A tyrosine on one of the target's helices sits at the heart of this binding site, with leucines, a second tyrosine and several charged side chains nearby. The target is a GyrI-like small molecule binding domain-containing protein from Puia, possibly just one domain of it, and the binder is a nanobody.

Target sequence: MLIRTHPFMNVLYTARQARLGDLQSYAGTVVRDLYRYVADLDLLVCGPQYWFYYGVDGRPDTKFTLEVALPVEGKIPTALLPYFKQIPAFRCLSSRYEGPWEGIAQEYEKMMQHIKENQLRMNGIYAESFLHIDTDHPDNQITEILIGLC

Starting nanobody: QVQLVESGGGSVQAGGSLRLSCAASGRTDSLAGMAWFRQAPGKERENVAVILRIEDAKYYAESVKGRFTISRDNAKNTVYLQMNSLKPEDTAVYYCAAMKKVKDDLDNPSYYDYWGQGTQVTVSS

Here is the predicted structure of the unmutated complex.
């Protein structure tokens, strides 16, 4: 685990109300659509996909705001500015989890324990960066888990 | 290649309604957006409405806002223009257009790669 500053990003994103129990139903549709929109707008993807979780409590049925984002570069048409945002640099606890996505919750628990032990203050940002996706070999997947700190 | 075929034009009295259809065929997966343009006699071709693939975002010319609605049926590869509260000044040839890439000026006809042959709309007083 590492405390670091996550850099500033310009992102193309979508937002929706979601539940943790239903996340799989969003992944295949939302991310493909974002990549398609990048192609429609002649933009450059400049980083991995990000999932931002606002209002989660760890329970599968709690509704929260999910933002799925792609870091992009290029000229953004003025009419489309509402579909883009700037994510400022933020201080975070970072953990690079290797394995199937089902194990992310357990890695999150380890990170929360580390936060308590070191008396760190969370700022309410929870994010995942999908560095490597491999549905045929889930043990090879690499996900960076980010917990925002004050 | 993409082909666009308009239908639904005709004559109507002022205050009436018409629904235009634009059926797209060919490599429709390449289309980032579709639009309606119109051209009245002696006037420049002007944008009426645009619908983008990104989130079905919709844009309207000020002269038709609140009266016209653009929509899409992806299963049929068809875009519609519902025209309500028609006025004599809406009389024009209406063209369906499509673009492969989104540019800053959505109302600029030069950014549209494909065009239909047009359908006449006539609104009598």
């Amino acid at each position: 685990m590492l405390i670091r500053t996550h850099p500033f990003m310009n992102v193309l994103y979508t937002a929706r109300q979601a539940r943790l129990g239903d996340l799989q139903s969003y992944a295949g549709t939302v991310v493909r659509d974002l990549y398609r929109y990048v192609a429609d707008l002649d933009l450059l993807v400049c980083g991995p996909q990000y999932w931002f979780y606002y209002g989660v409590d760890g329970r599968p049925d709690t509704k929260f705001t999910l933002e799925v984002a792609l870091p992009v570069e290029g000229k953004i048409p003025t009419a489309l500015l509402p579909y883009f945002k700037q994510i400022p640099a933020f201080r975070c606890l970072s953990s690079r989890y290797e394995g199937p996505w089902e194990g992310i919750a357990q890695e999150y628990e380890k990170m929360m324990q580390h936060i308590k032990e070191n008396q760190l203050r969370m700022n309410g940002i929870y994010a995942e960066s999908f560095l490597h996706i491999d549905t045929d070999h889930p043990d090879n997947q690499i996900t960076e888990i980010l917990i925002g700190l004050c | 290649q993409v082909q666009l075929v308009e239908s639904g034009g005709g004559s109507v009295q002022a205050g009436g309604s018409l629904r235009l259809s634009c059926a797209a065929s060919g490599r429709t997966d390449s289309l980032a957006g579709m639009a309606w343009f119109r051209q009245a006699p002696g006037k420049e071709r002007e944008n009426v409405a645009v619908i983008l693939r990104i989130e079905d975002a919709k844009y309207y010319a000020e002269s038709v806002k609140g009266r016209f609605t653009i929509s899409r049926d992806n299963a049929k590869n068809t875009v519609y223009l519902q025209m309500n509260s028609l006025k004599p000044e809406d009389t024009a040839v209406y063209y369906c257009a499509a673009m492969k890439k989104v540019k800053d000026d959505l109302d600029n006809p030069s950014y549209y790669d494909y065009w239909g042959q047009g359908t006449q709309v006539t609104v009598s007083s």

All structures and outcomes here are computational predictions, judged at the interface rather than measured. Numbering runs sequentially along each chain, not by an antibody scheme. Every mutation is in the nanobody, and each step builds on and is compared with the reference, the best design so far.

## Step 1: Ala32, Val102, Lys103

We begin with serine in place of Ala32, leucine in place of Val102 and arginine in place of Lys103. In CDR1, Ala32 rests against target Asp40. In CDR3, Val102 makes a backbone hydrogen bond with that aspartate and contacts target Leu41, while Lys103 grazes target Pro77.

The variant scores far below the starting design. It has no reliable pose, so these conservative-looking mutations cannot be judged individually.

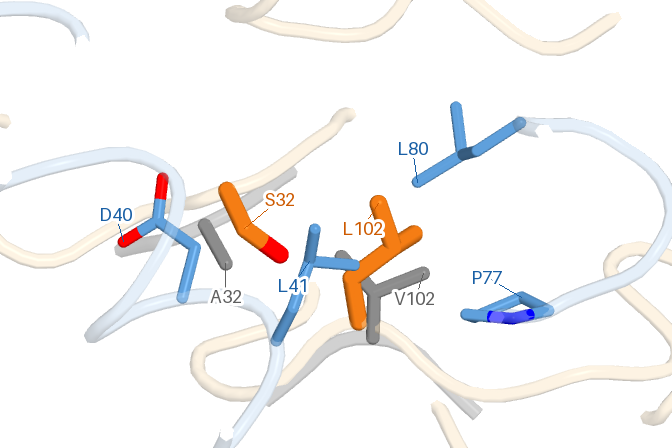
Leu102 and Ser32 near target Asp40 and Leu41, with old side chains gray, new ones orange and target residues blue. Only one of the repeated predictions is pictured each time, with dashes for its possible hydrogen bonds; the text follows the consensus of the predictions, so the two can differ.

## Step 2: Ala32, Leu52, Ile54, Tyr59

Methionine goes in place of Ala32, Leu52 and Tyr59, and histidine in place of Ile54. Ala32 meets target Asp40, and the others lie in CDR2: Leu52 against target Leu80, Ile54 against target Tyr37, Leu80 and Tyr83, and Tyr59 hydrogen-bonded to target Ala79's backbone.

Predicted binding is much worse, and the placement is uncertain. Methionine cannot supply tyrosine's hydroxyl, and histidine may be too polar for its surroundings.

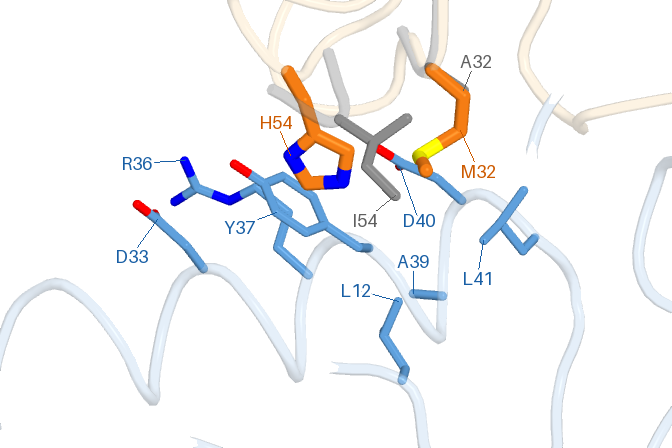
His54 and Met32 overlaid on the reference pose, near target Tyr37 and Asp40.

## Step 3: Ile54

The single mutation is phenylalanine in place of Ile54, which nestles among target Tyr37, Leu80 and Tyr83.

This ranks lower. The ring keeps those contacts and reaches target Leu12, but the nanobody's Glu55 loses its hydrogen bond to target Tyr37. In this setting, the added packing may not repay the lost bond.

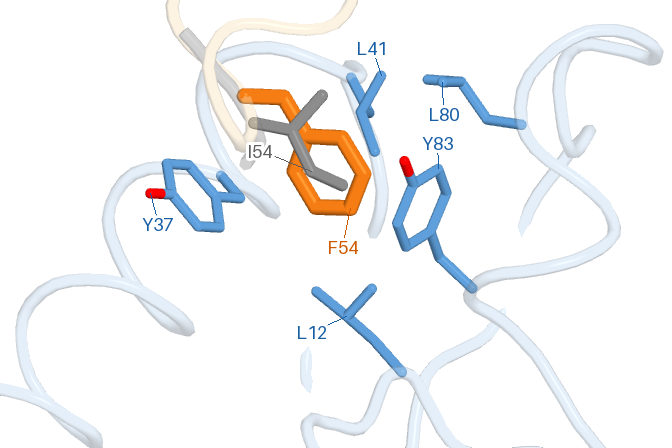
Phe54 among target Leu12, Tyr37, Leu80 and Tyr83.

## Step 4: Ala32, Glu55, Val102, Asn108

Here we have serine in place of Ala32, glycine in place of Glu55, isoleucine in place of Val102 and aspartate in place of Asn108. Glu55 lies against both target tyrosines and hydrogen-bonds to Tyr37. Ala32 and Val102 meet target Asp40, and Asn108 has no lasting contact.

The design scores below the reference. Ser32 still meets target Asp40, and Ile102 keeps the backbone bond while adding target Leu80. Gly55 only brushes the tyrosines, so losing the glutamate side chain is the likeliest cost.

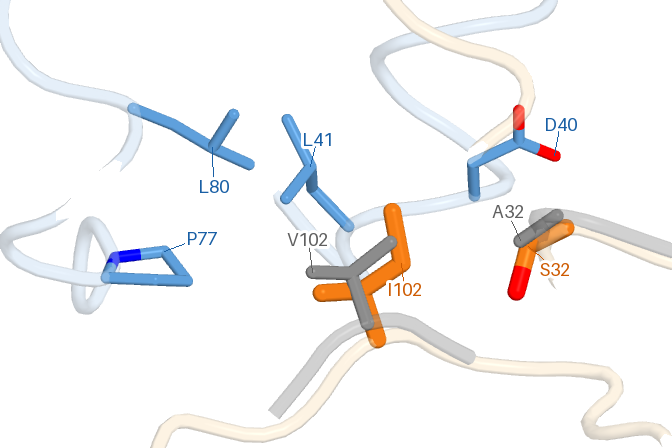
Ile102 and Ser32 beside target Asp40, Leu41 and Leu80.

## Step 5: Ala57

Next is glutamate in place of Ala57, a small CDR2 residue resting on target Tyr83.

The variant is predicted to bind better and becomes the reference. Glu57 keeps the contact and gains a hydrogen bond to Tyr83, while the nanobody's Glu55 now touches target Thr14. A carboxylate is a good acceptor for a tyrosine hydroxyl, which plausibly explains the gain.

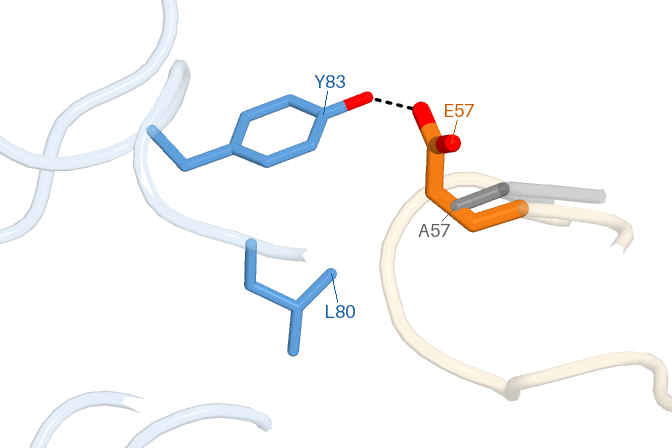
Glutamate in place of Ala57, with target Leu80 and Tyr83.

## Step 6: Tyr59, Lys101, Asp104

This step puts phenylalanine in place of Tyr59, proline in place of Lys101 and valine in place of Asp104. The old residues hydrogen-bond to the target backbone at Ala79, Ala39 and Thr78, respectively.

It ranks far lower, with no dependable pose. None of the new side chains can hydrogen-bond, so several anchors probably disappear together.

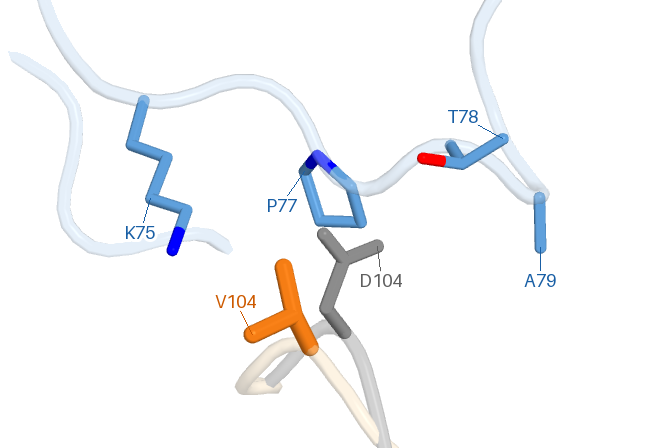
Val104 overlaid on the reference pose, near target Pro77 and Thr78.

## Step 7: Leu31, Glu57, Lys103

The mutations are proline in place of Leu31, aspartate in place of Glu57 and tyrosine in place of Lys103. Leu31 and Lys103 lightly touch target Asp40 and Pro77, respectively, and Glu57 bonds to target Tyr83.

The result falls far below the reference. Asp57 keeps its bond and Tyr103 its light touch, but Pro31 loses contact and the nanobody's Glu55 stops packing against target Tyr37. These modest shifts do not readily explain so large a drop.

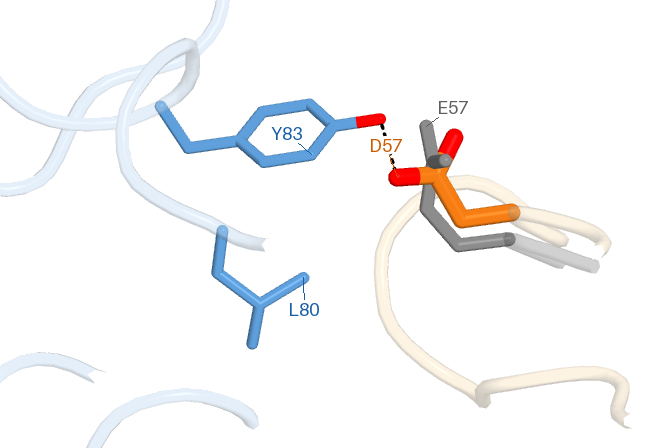
Aspartate in place of Glu57, beside target Leu80 and Tyr83.

## Step 8: Ile54, Lys100, Val102, Asp104

We try tryptophan in place of Ile54, asparagine in place of Lys100, lysine in place of Val102 and tyrosine in place of Asp104. Ile54 currently contacts target Tyr37, Leu41 and Leu80. Lys100 skims target Asp40, Val102 lies on target Leu41, and Asp104 bonds to target Thr78.

The variant is expected to bind much worse and finds no convincing pose. Extra bulk, a charge beside a leucine and a missing carboxylate could each contribute.

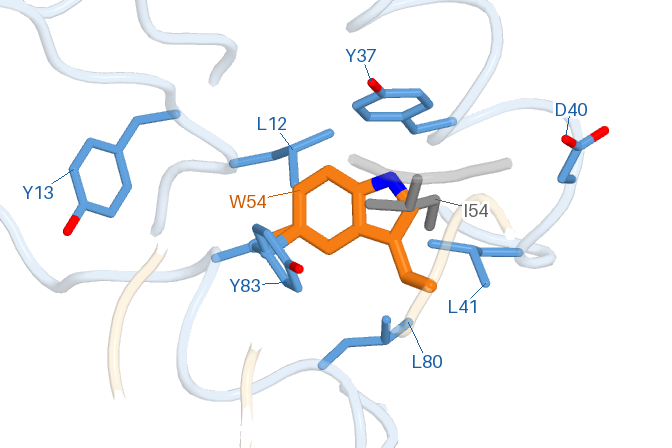
Trp54 among target Tyr37, Leu41, Leu80 and Tyr83.

## Step 9: Ile54, Glu55, Asp104

Now come valine in place of Ile54, arginine in place of Glu55 and phenylalanine in place of Asp104. The first two old residues share target Tyr37, and the third holds target Thr78.

This scores far lower, and its pose is unresolved. Valine offers less surface, arginine reverses a charge and phenylalanine has no polar group, but their effects cannot be separated.

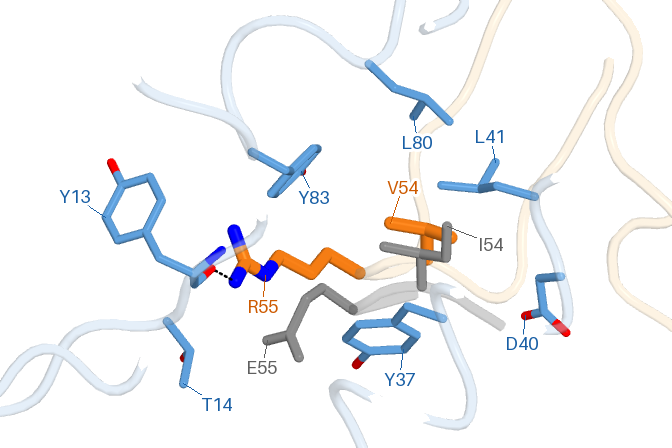
Arg55 and Val54 near target Thr14, Tyr37 and Tyr83.

## Step 10: Ile54

One residue changes, with glutamate in place of Ile54, the neighbor of target Tyr37, Leu41 and Leu80.

The design ranks far lower and cannot be placed reliably. This mutation alone is responsible, probably because a carboxylate pushed among nonpolar side chains gives up its water without finding a compensating charge.

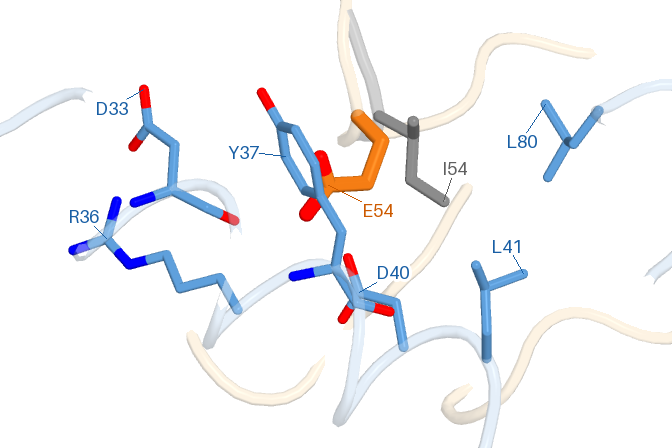
Glu54 overlaid on the reference pose, near target Tyr37, Leu41 and Leu80.

## Step 11: Asp29, Ile54, Asn108

This variant has asparagine in place of Asp29, phenylalanine in place of Ile54 and aspartate in place of Asn108. Only Ile54 steadily touches the target, at Tyr37, Leu41 and Leu80.

It scores above the reference, and all three mutations carry forward. Phe54 adds target Leu12 and Tyr83, while the nanobody's Glu55 keeps its hydrogen bond to target Tyr37 and gains another involving backbone. Unlike in step 3, fuller packing comes without a lost bond. Glu57 or the two accompanying mutations, which make no steady contact, may make the difference.

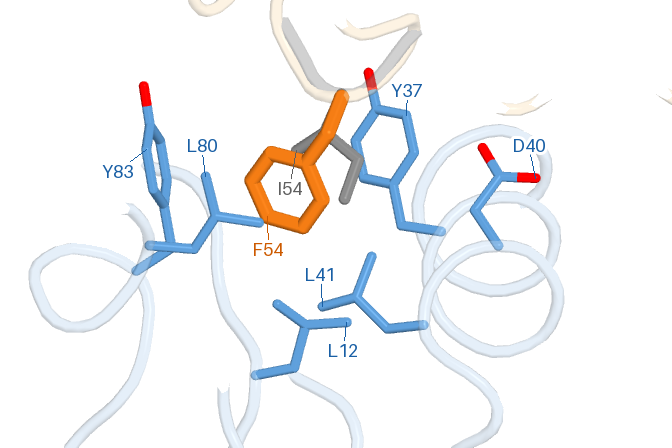
Phe54 with target Leu12, Tyr37, Leu41, Leu80 and Tyr83.

## Step 12: Ala32, Glu57, Asp104

We put glutamine in place of Ala32, aspartate in place of Glu57 and asparagine in place of Asp104. The originals touch target Asp40, Tyr83 and Thr78, respectively, the last two through hydrogen bonds.

Binding is predicted to be far worse, with no trustworthy pose. Asp57 still reached its partner in step 7, so crowding at 32 or the lost charge at 104 may be involved.

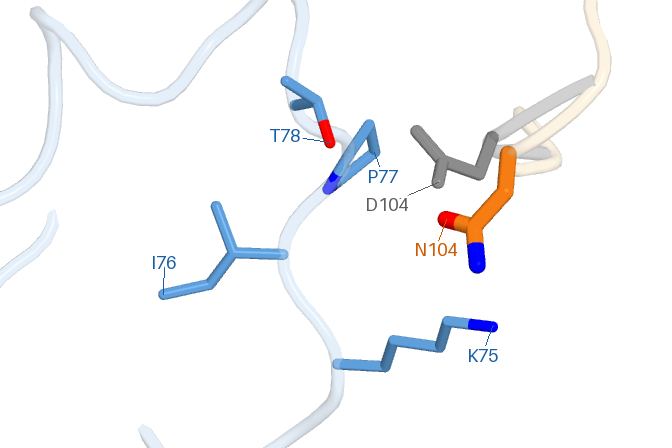
Asn104 overlaid on the reference pose, beside target Pro77 and Thr78.

## Step 13: Ala32, Phe54, Val102, Asp104

Leucine goes in place of Ala32, Phe54 and Val102, and tryptophan in place of Asp104. Ala32 and Val102 adjoin target Asp40, Phe54 fills the hydrophobic patch around target Tyr37, and Asp104 bonds to target Thr78.

The variant ranks much lower and lacks a settled pose. Added hydrophobic bulk apparently does not substitute for fit and polar partners.

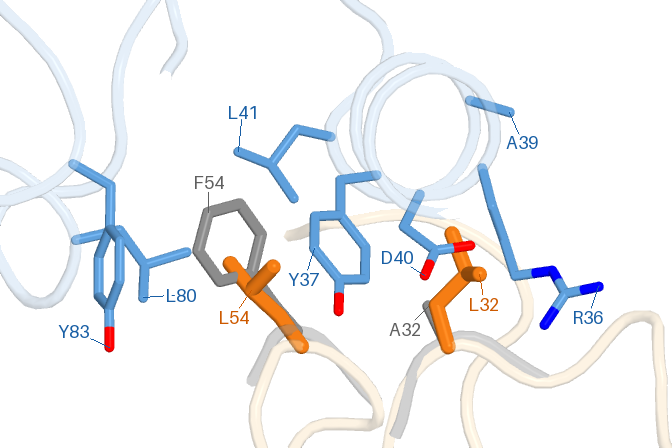
Leu54 and Leu32 overlaid on the reference pose, near target Tyr37 and Asp40.

## Step 14: Asn29, Asp56, Met99, Tyr111

The mutations are aspartate in place of Asn29, which restores the starting residue, glycine in place of Asp56, lysine in place of Met99 and asparagine in place of Tyr111. None of the old residues has a lasting target contact.

The design ranks higher and is the new reference. The new residues make no steady contact either. The nanobody's Glu57 leaves target Leu80, and its Glu55 approaches the like-charged target Asp33. The contacts do not explain the gain, though altered loop shape or overall charge might.

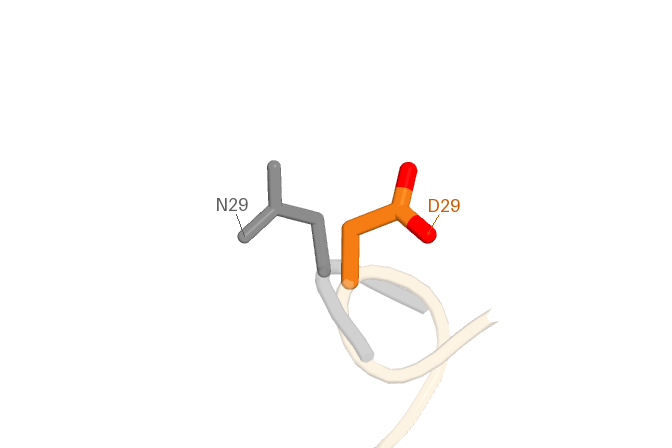
Aspartate in place of Asn29, with no target residue close enough to draw.

## Step 15: Arg53, Glu55, Glu57

CDR2 receives threonine in place of Arg53, lysine in place of Glu55 and tryptophan in place of Glu57. Arg53 lies against target Arg36 and forms a salt bridge with target Asp40, and each glutamate bonds to a target tyrosine.

This scores far below the reference, without a credible pose. Removing the salt bridge and both carboxylates probably strips away too much polar recognition.

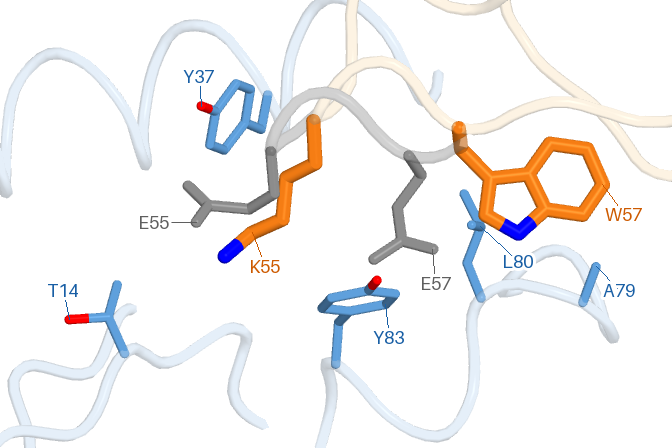
Lys55 and Trp57 near target Tyr37 and Tyr83.

## Step 16: Ala32, Phe54, Asp104

We take tyrosine in place of Ala32, leucine in place of Phe54 and serine in place of Asp104, whose target partners include Asp40, Tyr37 and Thr78, respectively.

Predicted binding is much worse, and the pose is uncertain. Tyrosine may crowd the interface while the two smaller residues fall short of their partners.

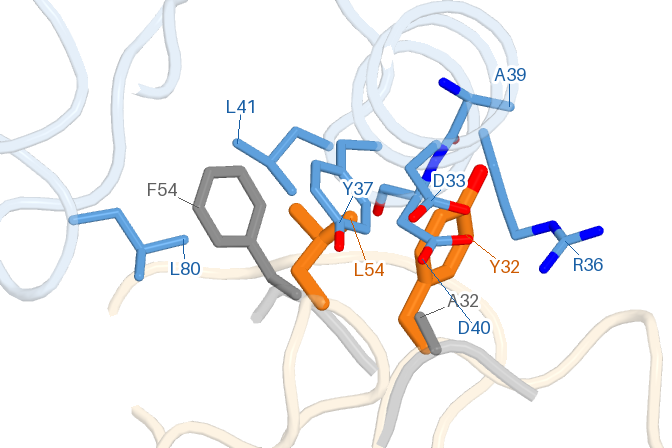
Leu54 and Tyr32 overlaid on the reference pose, near target Tyr37 and Asp40.

## Step 17: Arg53, Phe54, Val102

Isoleucine goes in place of Arg53 and Val102, and tryptophan in place of Phe54. Arg53 and Val102 both bond to target Asp40, and Phe54 occupies the hydrophobic patch.

The variant ranks far lower, with no clear placement. Ile102 kept its contacts in step 4, making the lost salt bridge or the larger ring more likely causes.

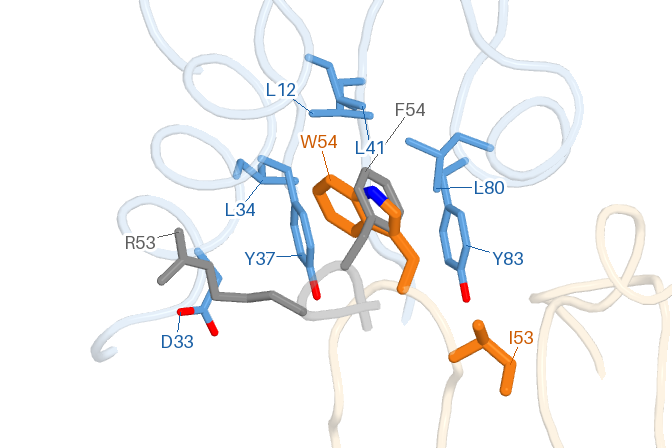
Trp54 and Ile53 near target Asp33, Tyr37 and Leu41.

## Step 18: Leu52

Here the only mutation is tyrosine in place of Leu52, which sits against target Leu80.

It scores far below the reference. Tyr52 loses Leu80 and merely grazes target Ala79, and the nanobody's Tyr59 loses both its packing and its hydrogen bond there. The larger ring seems to disturb that anchor, and small contact gains by the nanobody's Glu57 and Val102 do not compensate.

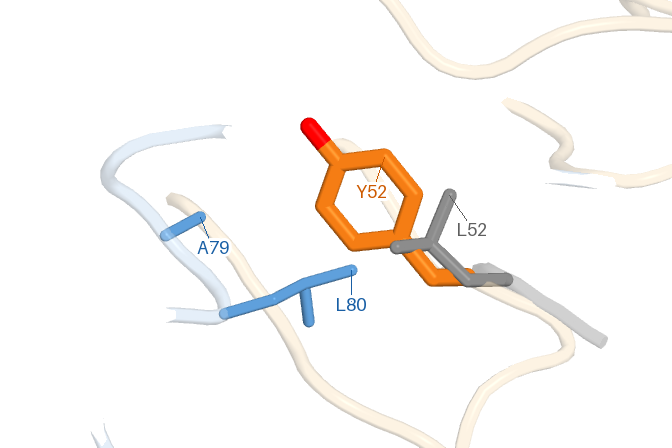
Tyrosine in place of Leu52, beside target Ala79 and Leu80.

## What this target wants

The best design comes from step 14. It has a confidently modelled interface and is predicted to bind far better than the start, from which it differs by Phe54, Gly56, Glu57, Lys99, Asp108 and Asn111.

Final nanobody: QVQLVESGGGSVQAGGSLRLSCAASGRTDSLAGMAWFRQAPGKERENVAVILRFEGEKYYAESVKGRFTISRDNAKNTVYLQMNSLKPEDTAVYYCAAKKKVKDDLDDPSNYDYWGQGTQVTVSS

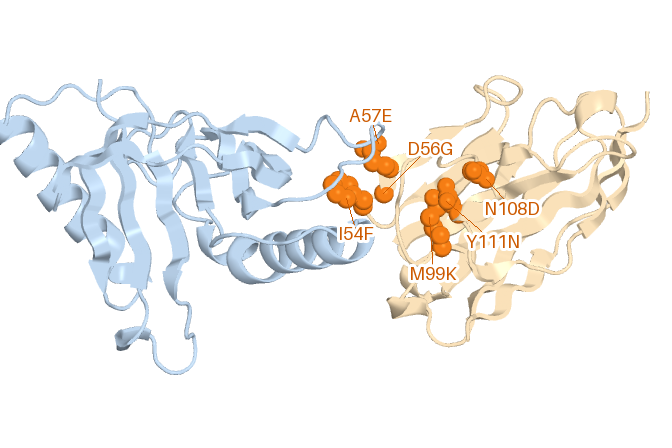
The final complex, with the target pale blue, the nanobody pale orange and side chains that differ from the start as orange spheres.

The predictions favor a hydrophobic center ringed by polar bonds, supplied mostly by CDR2. Nanobody position 54 needs a nonpolar side chain against target Leu12, Tyr37, Leu41, Leu80 and Tyr83. Phenylalanine serves in the final setting, although alone it ranks below isoleucine in the starting design. Leucine suits position 52, and glutamates at 55 and 57 pair with the target's tyrosines, with Glu57 the only gain traced to a single mutation.

Around this center, the favored designs keep the nanobody's small Ala32, the salt bridge from Arg53 to target Asp40, and the bonds from Tyr59, Lys101, Val102 and Asp104 to the target backbone. These preferences are less certain, since those positions only change alongside others. The predictions argue most directly against a negative charge at 54 and a bulky tyrosine at 52, and more broadly against trading established hydrogen bonds for extra packing.